Side-chain requirements of a nanobody designed against a bacterial rhodanese domain-containing protein

The target, a bacterial rhodanese domain-containing protein, is represented by this sequence: MSKSLADLVREALTEVREISPEEVRALLDRPDRGGWEIVDVREADEYAAGHVPGARHYPRGFLEVKADLEHAKRDAWLSSGRERPMILYCGGGNRSALAVQALQRMGFTRLLSMAEGWHGWTDRGYPVATPG

The binder is a nanobody whose starting sequence is: QVQLQESGGGLVQAGGSLRLSCAASGIIIGINSMAWYRQTPGKQRERIAIIQSSGRTNYVDSVKGRFTISRDDAKNTMYLQMNSLIPEDTAVYYCNLNSIAGGVWNEFWGRGTQVTVSS

This is the structural model for those sequences.
Amino acid sequence: MSKSLADLVREALTEVREISPEEVRALLDRPDRGGWEIVDVREADEYAAGHVPGARHYPRGFLEVKADLEHAKRDAWLSSGRERPMILYCGGGNRSALAVQALQRMGFTRLLSMAEGWHGWTDRGYPVATPG
Amino acid sequence: QVQLQESGGGLVQAGGSLRLSCAASGIIIGINSMAWYRQTPGKQRERIAIIQSSGRTNYVDSVKGRFTISRDDAKNTMYLQMNSLIPEDTAVYYCNLNSIAGGVWNEFWGRGTQVTVSS
Repeated sequence: MSKSLADLVREALTEVREISPEEVRALLDRPDRGGWEIVDVREADEYAAGHVPGARHYPRGFLEVKADLEHAKRDAWLSSGRERPMILYCGGGNRSALAVQALQRMGFTRLLSMAEGWHGWTDRGYPVATPG
Repeated sequence: QVQLQESGGGLVQAGGSLRLSCAASGIIIGINSMAWYRQTPGKQRERIAIIQSSGRTNYVDSVKGRFTISRDDAKNTMYLQMNSLIPEDTAVYYCNLNSIAGGVWNEFWGRGTQVTVSS
């Protein structure tokens, strides 16, 4: 009776809310993205190959370390973000749902996971950015 | 403006079925997360089913296997099919929709519909 990835994501989505790629795309047309930050939790090579315009990069594998209030390797921007509106995304919406769940348990209160992730974004032909 | 209107509640005998509807106006539901909540007197409102923008669904254990959440994008309406009803399902049922409107995450609620299950 081991849990599948789908089982884990289903459990996460009981406490994690999704936002659609269409809604995120609309935020890009607003000043300052309507106050929302976009966070790519994919691996470095994925982010470098293309990401949502304005997205910051925090790979999921070190997310909790970077978000911690006391860890020596904490990231100043992420660890101070418990009240910051942030939309996390990955390739297909699974890893980011798990990431949002983890951060919510660490006290983050304004998080959303983008449904369908990067694949949903690019399938719609939406804008792509690369590191500059 | 966003409005949600529930219908389909009523009195039903135990073992019976009801189908609740939540008609939305002022917003396209197919890209939003929507949920059904219920509340009995003296208790806090409980989310019993959710359908995410991705179409993925979740249920609390007490209704799993008996209730089914769905939506019809063409009619801009969410449904809750309620089978094998028991007296403990008696509650006011609320429709909930979450969306970014004007760049702010908002929760929208219907007025609720009463479901009463008699023994």

The site runs from a target helix bearing R10, L13 and T14 into a strand bearing R17, E18 and I19, and takes in E23, R30, W36 and L112. The binder's CDR2 lies along the helix and strand, while CDR3 reaches toward target W36. Numbering is sequential along each chain and follows no antibody scheme. All structures and outcomes here are computational predictions, and none comes from an assay. Each variant is built on and compared with the reference, the best design so far.

The first variant replaces I with Y at position 50, S with T at 53 and R with F at 56. Binder I50 rests against target R17, S53 grazes the strand, and R56 forms a salt bridge with target E18 while contacting L13, G93 and N94. Predicted affinity is far lower, and no reliable binding pose emerges. Phenylalanine cannot keep the salt bridge, although any of the replacements could be responsible.

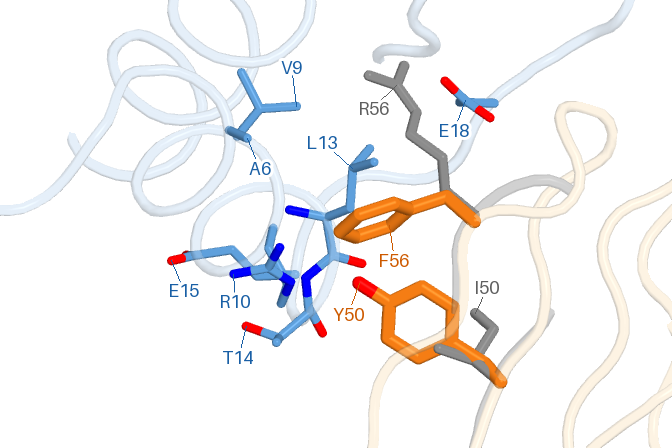
Replacements at 50 and 56 overlaid on the reference pose near target L13, T14 and E18, with old side chains gray, new ones orange and target residues blue. Each close-up shows one of several predicted models, with close polar atoms joined by dashes; some don't hold up in repeat predictions, and the text doesn't count them.

The second variant changes S to D at position 99, G to R at 102 and G to S at 103. The serine hydrogen-bonds to target E23, and the glycine backbones to target R30 and W36, respectively. Predicted affinity decreases sharply, leaving the pose uncertain. Charge repulsion is plausible, since aspartate would face a glutamate and arginine another arginine.

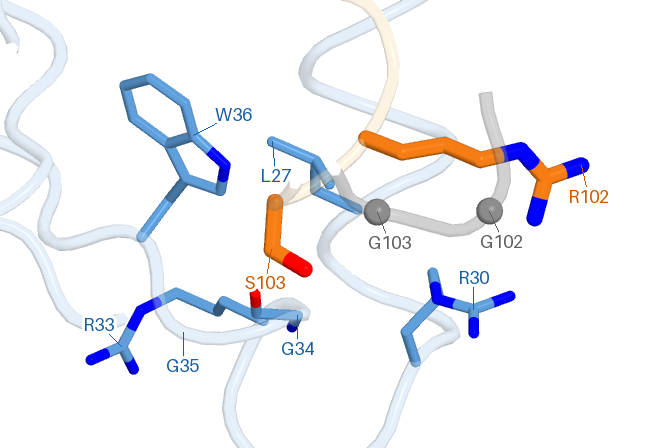
Replacements at 102 and 103 overlaid on the reference pose near target R30 and W36.

Next, S to D at position 53 accompanies G to V at 103, altering the light contact near target E18 and the residue bonded to target W36. Predicted affinity is much lower, with no dependable pose. An acid near target E18, or a branched side chain in place of glycine, may be poorly accommodated.

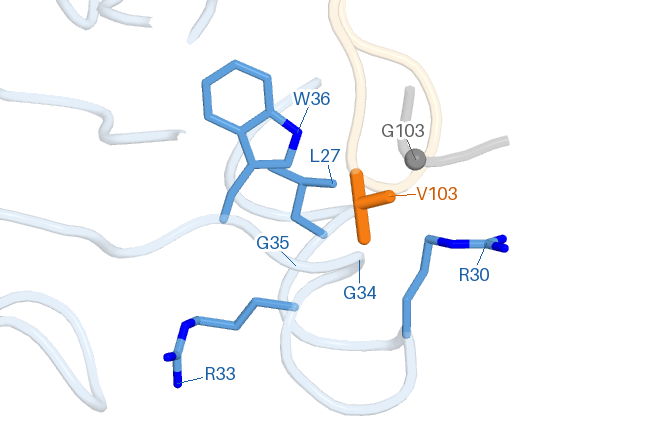
G to V at 103 overlaid on the reference pose near target G34 and W36.

The fourth variant carries only S to G at position 53, where serine brushes target E18, I19, S20 and A115. Predicted affinity decreases greatly, and the binder cannot be placed with confidence. Such faint contacts do not explain the loss; serine may instead help maintain the shape of CDR2.

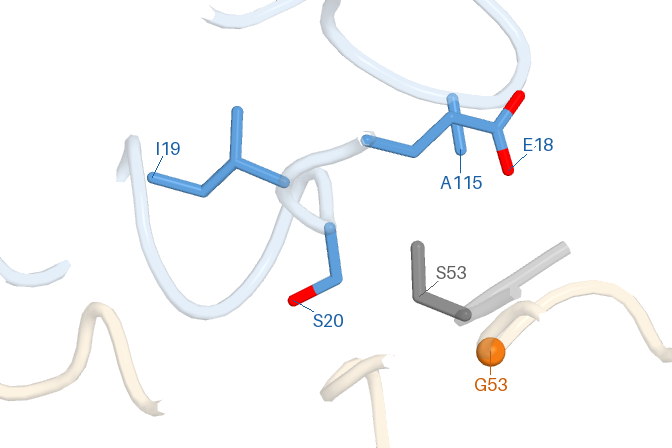
S to G at 53 overlaid on the reference pose near target E18, I19 and S20.

The fifth combines Q to H at position 52, R to P at 56 and N to E at 58. Binder Q52 hydrogen-bonds to the target backbone at L13, V16 and E18, R56 pairs with target E18, and N58 bonds to the backbone of target R10. The result is far lower predicted affinity and an unresolved pose. Much of the polar network of CDR2 is probably disrupted at once.

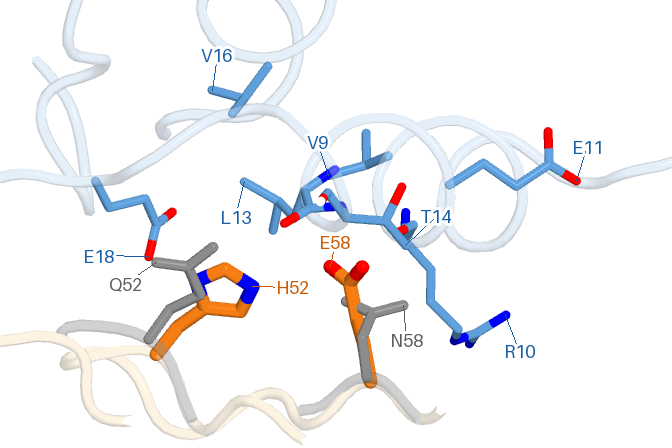
Replacements at 52 and 58 overlaid on the reference pose near target R10, V16 and E18.

G to R at position 102 is then tried alone, at the residue whose backbone bonds to target R30. Predicted affinity decreases steeply, and no trustworthy pose remains. This replacement could account for the second variant's loss. The loop may need glycine's small size or backbone freedom, with repulsion from target R30 a possible added cost.

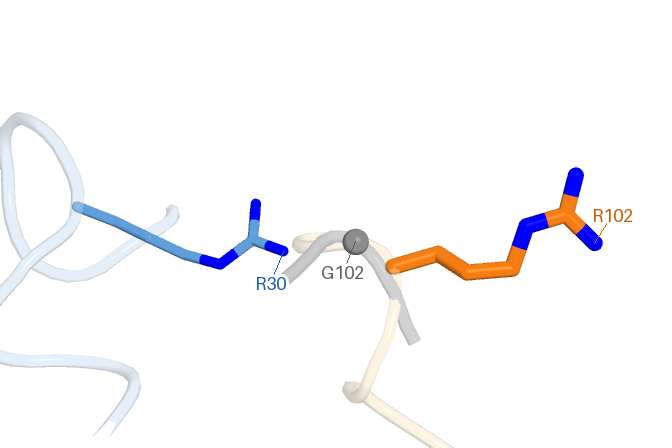
G to R at 102 beside target R30.

The seventh variant pairs N to F at position 58 with G to K at 103. The asparagine lies against target R10 and T14, and the glycine bonds to target W36. Predicted affinity is far lower, without a reliable pose. Both replacements add bulk, and this variant alone cannot separate their effects.

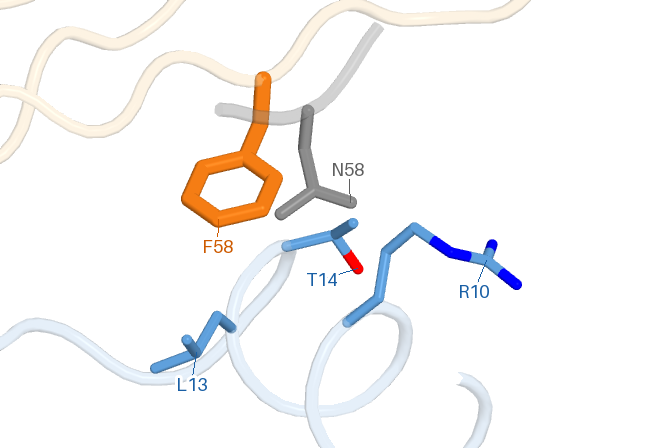
N to F at 58 beside target R10, L13 and T14.

The eighth changes S to Y at position 33, S to I at 54 and N to D at 98. Both serines hydrogen-bond to target E18, while the asparagine only skims target R17. A large decrease in predicted affinity follows, and the pose is uncertain. Larger side chains in place of the serines may crowd the strand.

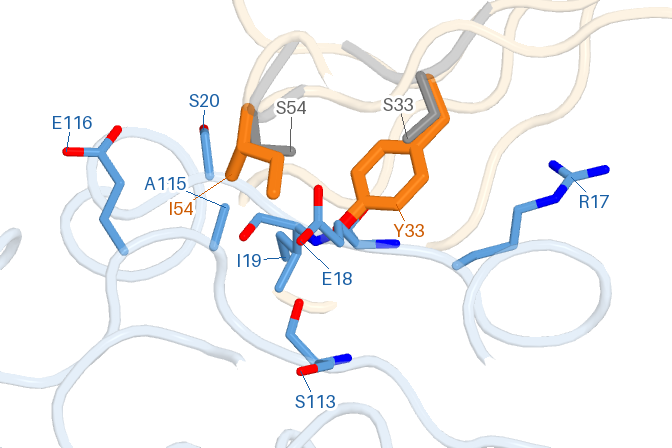
Replacements at 33 and 54 overlaid on the reference pose near target R17, E18 and I19.

In the ninth, S to K at position 53 joins G to S at 102, changing the residues beside the target strand and target R30. Predicted affinity is much lower, with no convincing placement. Both positions have already proved sensitive to single replacements, so either loop may be disturbed.

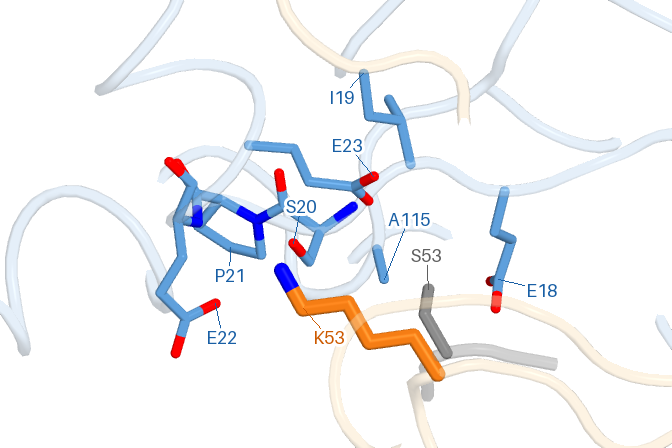
S to K at 53 overlaid on the reference pose near target E18, S20 and A115.

The tenth variant makes the single replacement Q to G at position 52, where glutamine lies against target E18 and bonds to the nearby backbone. Predicted affinity decreases greatly, and the pose becomes unreliable. An amide can both donate and accept hydrogen bonds, which probably suits it to this stretch of exposed backbone.

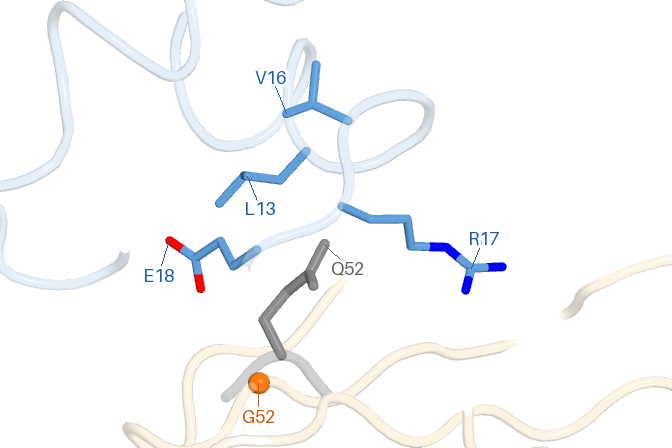
Q to G at 52 overlaid on the reference pose near target L13, V16 and E18.

The eleventh introduces S to R at position 33 and Q to R at 52, both at residues bonded to the backbone of target E18. Predicted affinity is far lower, and new contacts cannot be assigned. Despite the nearby negative charge, arginines may be too long for these close interactions.

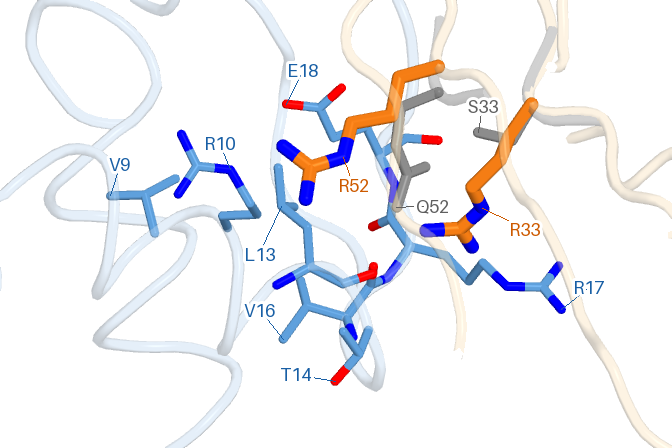
Replacements at 33 and 52 overlaid on the reference pose near target V16, R17 and E18.

The twelfth carries N to F at position 58 alone, replacing the amide that bonds to the backbone of target R10 and touches T14. Predicted affinity increases, and this variant becomes the reference. The ring lies against target R10, and binder E107 gains a salt bridge with target R17. Binder R47 gains a bond to the backbone of target L13 as binder Q52 loses one, and binder S33 and I50 lose contacts with the strand. Ring packing or the accompanying adjustment may supply the benefit. By inference, lysine at 103 caused the seventh variant's loss.

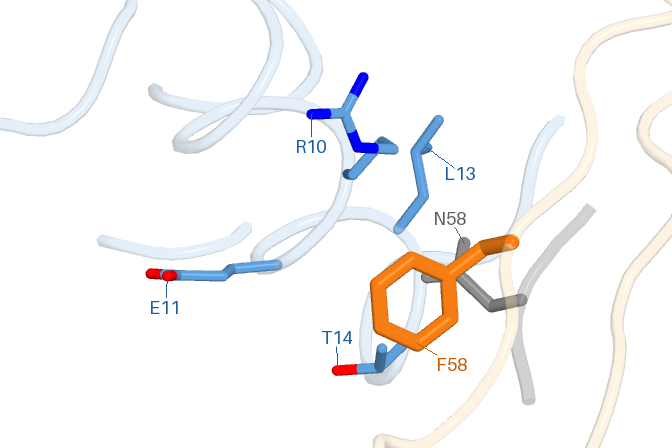
N to F at 58 beside target R10, E11, L13 and T14.

The thirteenth changes I to T at position 31, Q to E at 52 and G to N at 103. In the new reference, the isoleucine contacts target S20 and E22, the glutamine rests on target E18, and the glycine bonds to target W36. Predicted affinity is much lower, with no dependable pose. Losing the amide at 52 or the glycine at 103 would fit the earlier results.

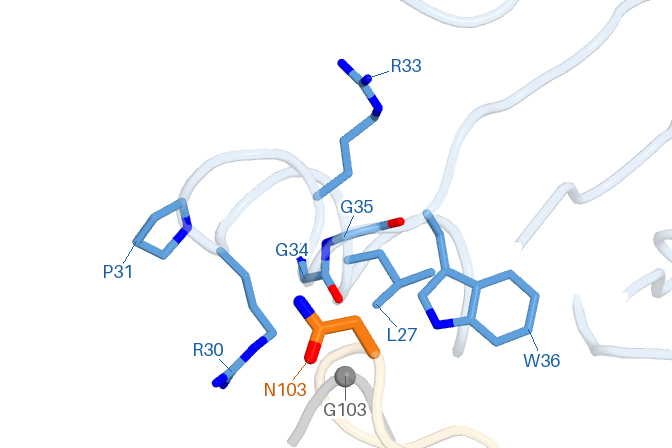
G to N at 103 overlaid on the reference pose near target R30, G34 and W36.

The fourteenth combines N to F at position 98 with E to D at 107. The asparagine hardly reaches target R17, whereas the glutamate forms a salt bridge with it. Predicted affinity is higher, and both replacements are carried forward. Binder F98 packs against target R17 and L112, D107 keeps the salt bridge, and binder S33 and Q52 regain bonds to the target backbone. The ring plausibly covers leucine and the nonpolar stem of arginine while the acid meets its charged tip, though neither replacement is tested alone.

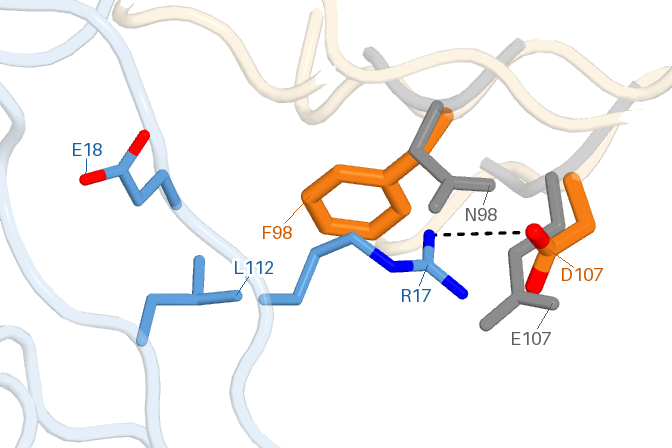
N to F at 98 and E to D at 107 beside target R17, E18 and L112.

The fifteenth changes I to G at position 29, F back to N at 58 and Y to P at 59. The phenylalanine now rests on target T14, and the other two residues make no steady contact. Predicted affinity increases, making this the reference. Binder N58 recovers its bond to the backbone of target R10 and lies against target L13 and T14, while P59 grazes that threonine. Binder V60 also meets target T14, and binder N96 bonds to target R17, although some CDR1 contacts disappear. Proline may reshape this segment to fit the helix, but the combined result does not show that asparagine itself outperforms phenylalanine.

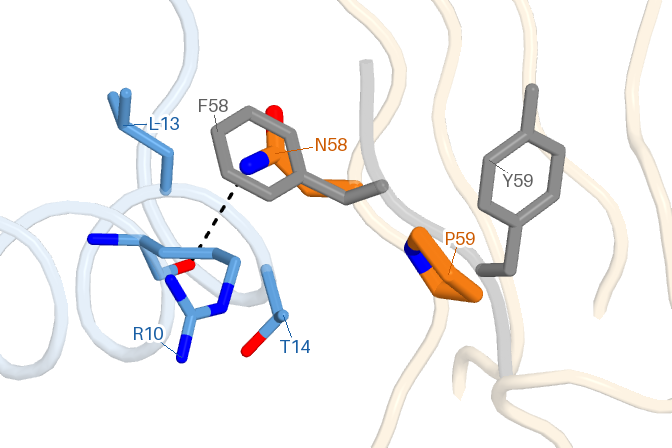
F to N at 58 and Y to P at 59 beside target R10, L13 and T14.

The sixteenth changes I to M at position 50, F to Y at 98 and G to D at 103. The isoleucine lightly contacts the end of the target helix, the phenylalanine covers target R17 and L112, and the glycine bonds to target W36. Predicted affinity decreases sharply, so the reference stands. Binder M50 packs against target E15 and R17, and Y98 retains the ring's contacts. However, binder D103 loses the bond to target W36 and merely brushes G34, while binder W105 leaves target L112 and binder N32 loses its bond to target E23. A displaced CDR3 is a likely explanation, though position 103 is not isolated.

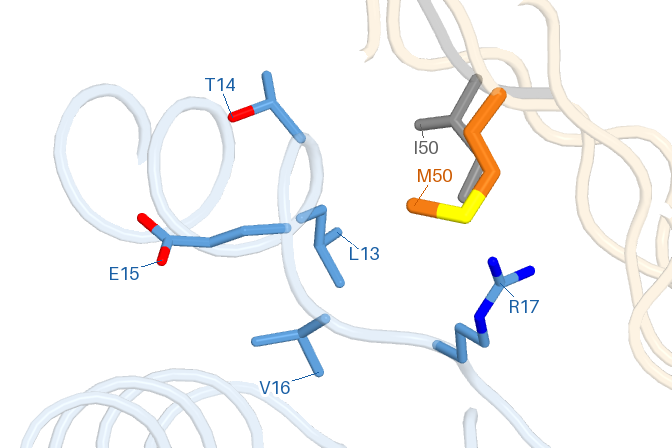
I to M at 50 beside target E15, V16 and R17.

The best design is therefore the fifteenth variant, which differs from the start by I to G at position 29, Y to P at 59, N to F at 98 and E to D at 107. Its predicted affinity is far higher than that of the starting design, and its interface is modelled with moderate confidence.

Its sequence is: QVQLQESGGGLVQAGGSLRLSCAASGIIGGINSMAWYRQTPGKQRERIAIIQSSGRTNPVDSVKGRFTISRDDAKNTMYLQMNSLIPEDTAVYYCNLFSIAGGVWNDFWGRGTQVTVSS

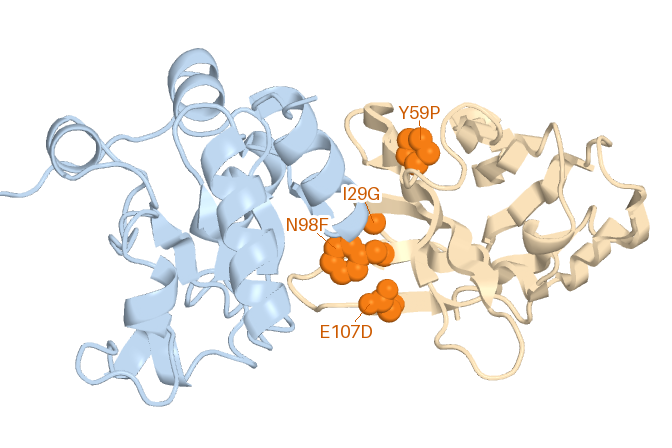
The whole final complex, with the target pale blue, the binder pale orange and side chains that differ from the start as orange spheres.

Against this target, the predictions favor a binder that combines hydrogen bonds to exposed backbone with packing around target R17. Glutamine at binder position 52 supplies such bonds, with serine retained at 53 and arginine at 56 paired with target E18. Phenylalanine at 98 and aspartate at 107 are favored together, while binder I100 and W105 cover the nonpolar patch at target W36 and L112. Along the helix, position 58 accepts phenylalanine or asparagine, the latter alongside glycine at 29 and proline at 59 in the best design. Glycine is favored at 102 and 103, where the binder backbone meets target R30 and W36. The predictions argue most directly against glycine at 52 or 53 and arginine at 102 and, on evidence from combined replacements only, against any side chain at 103 or a bulky one at 33.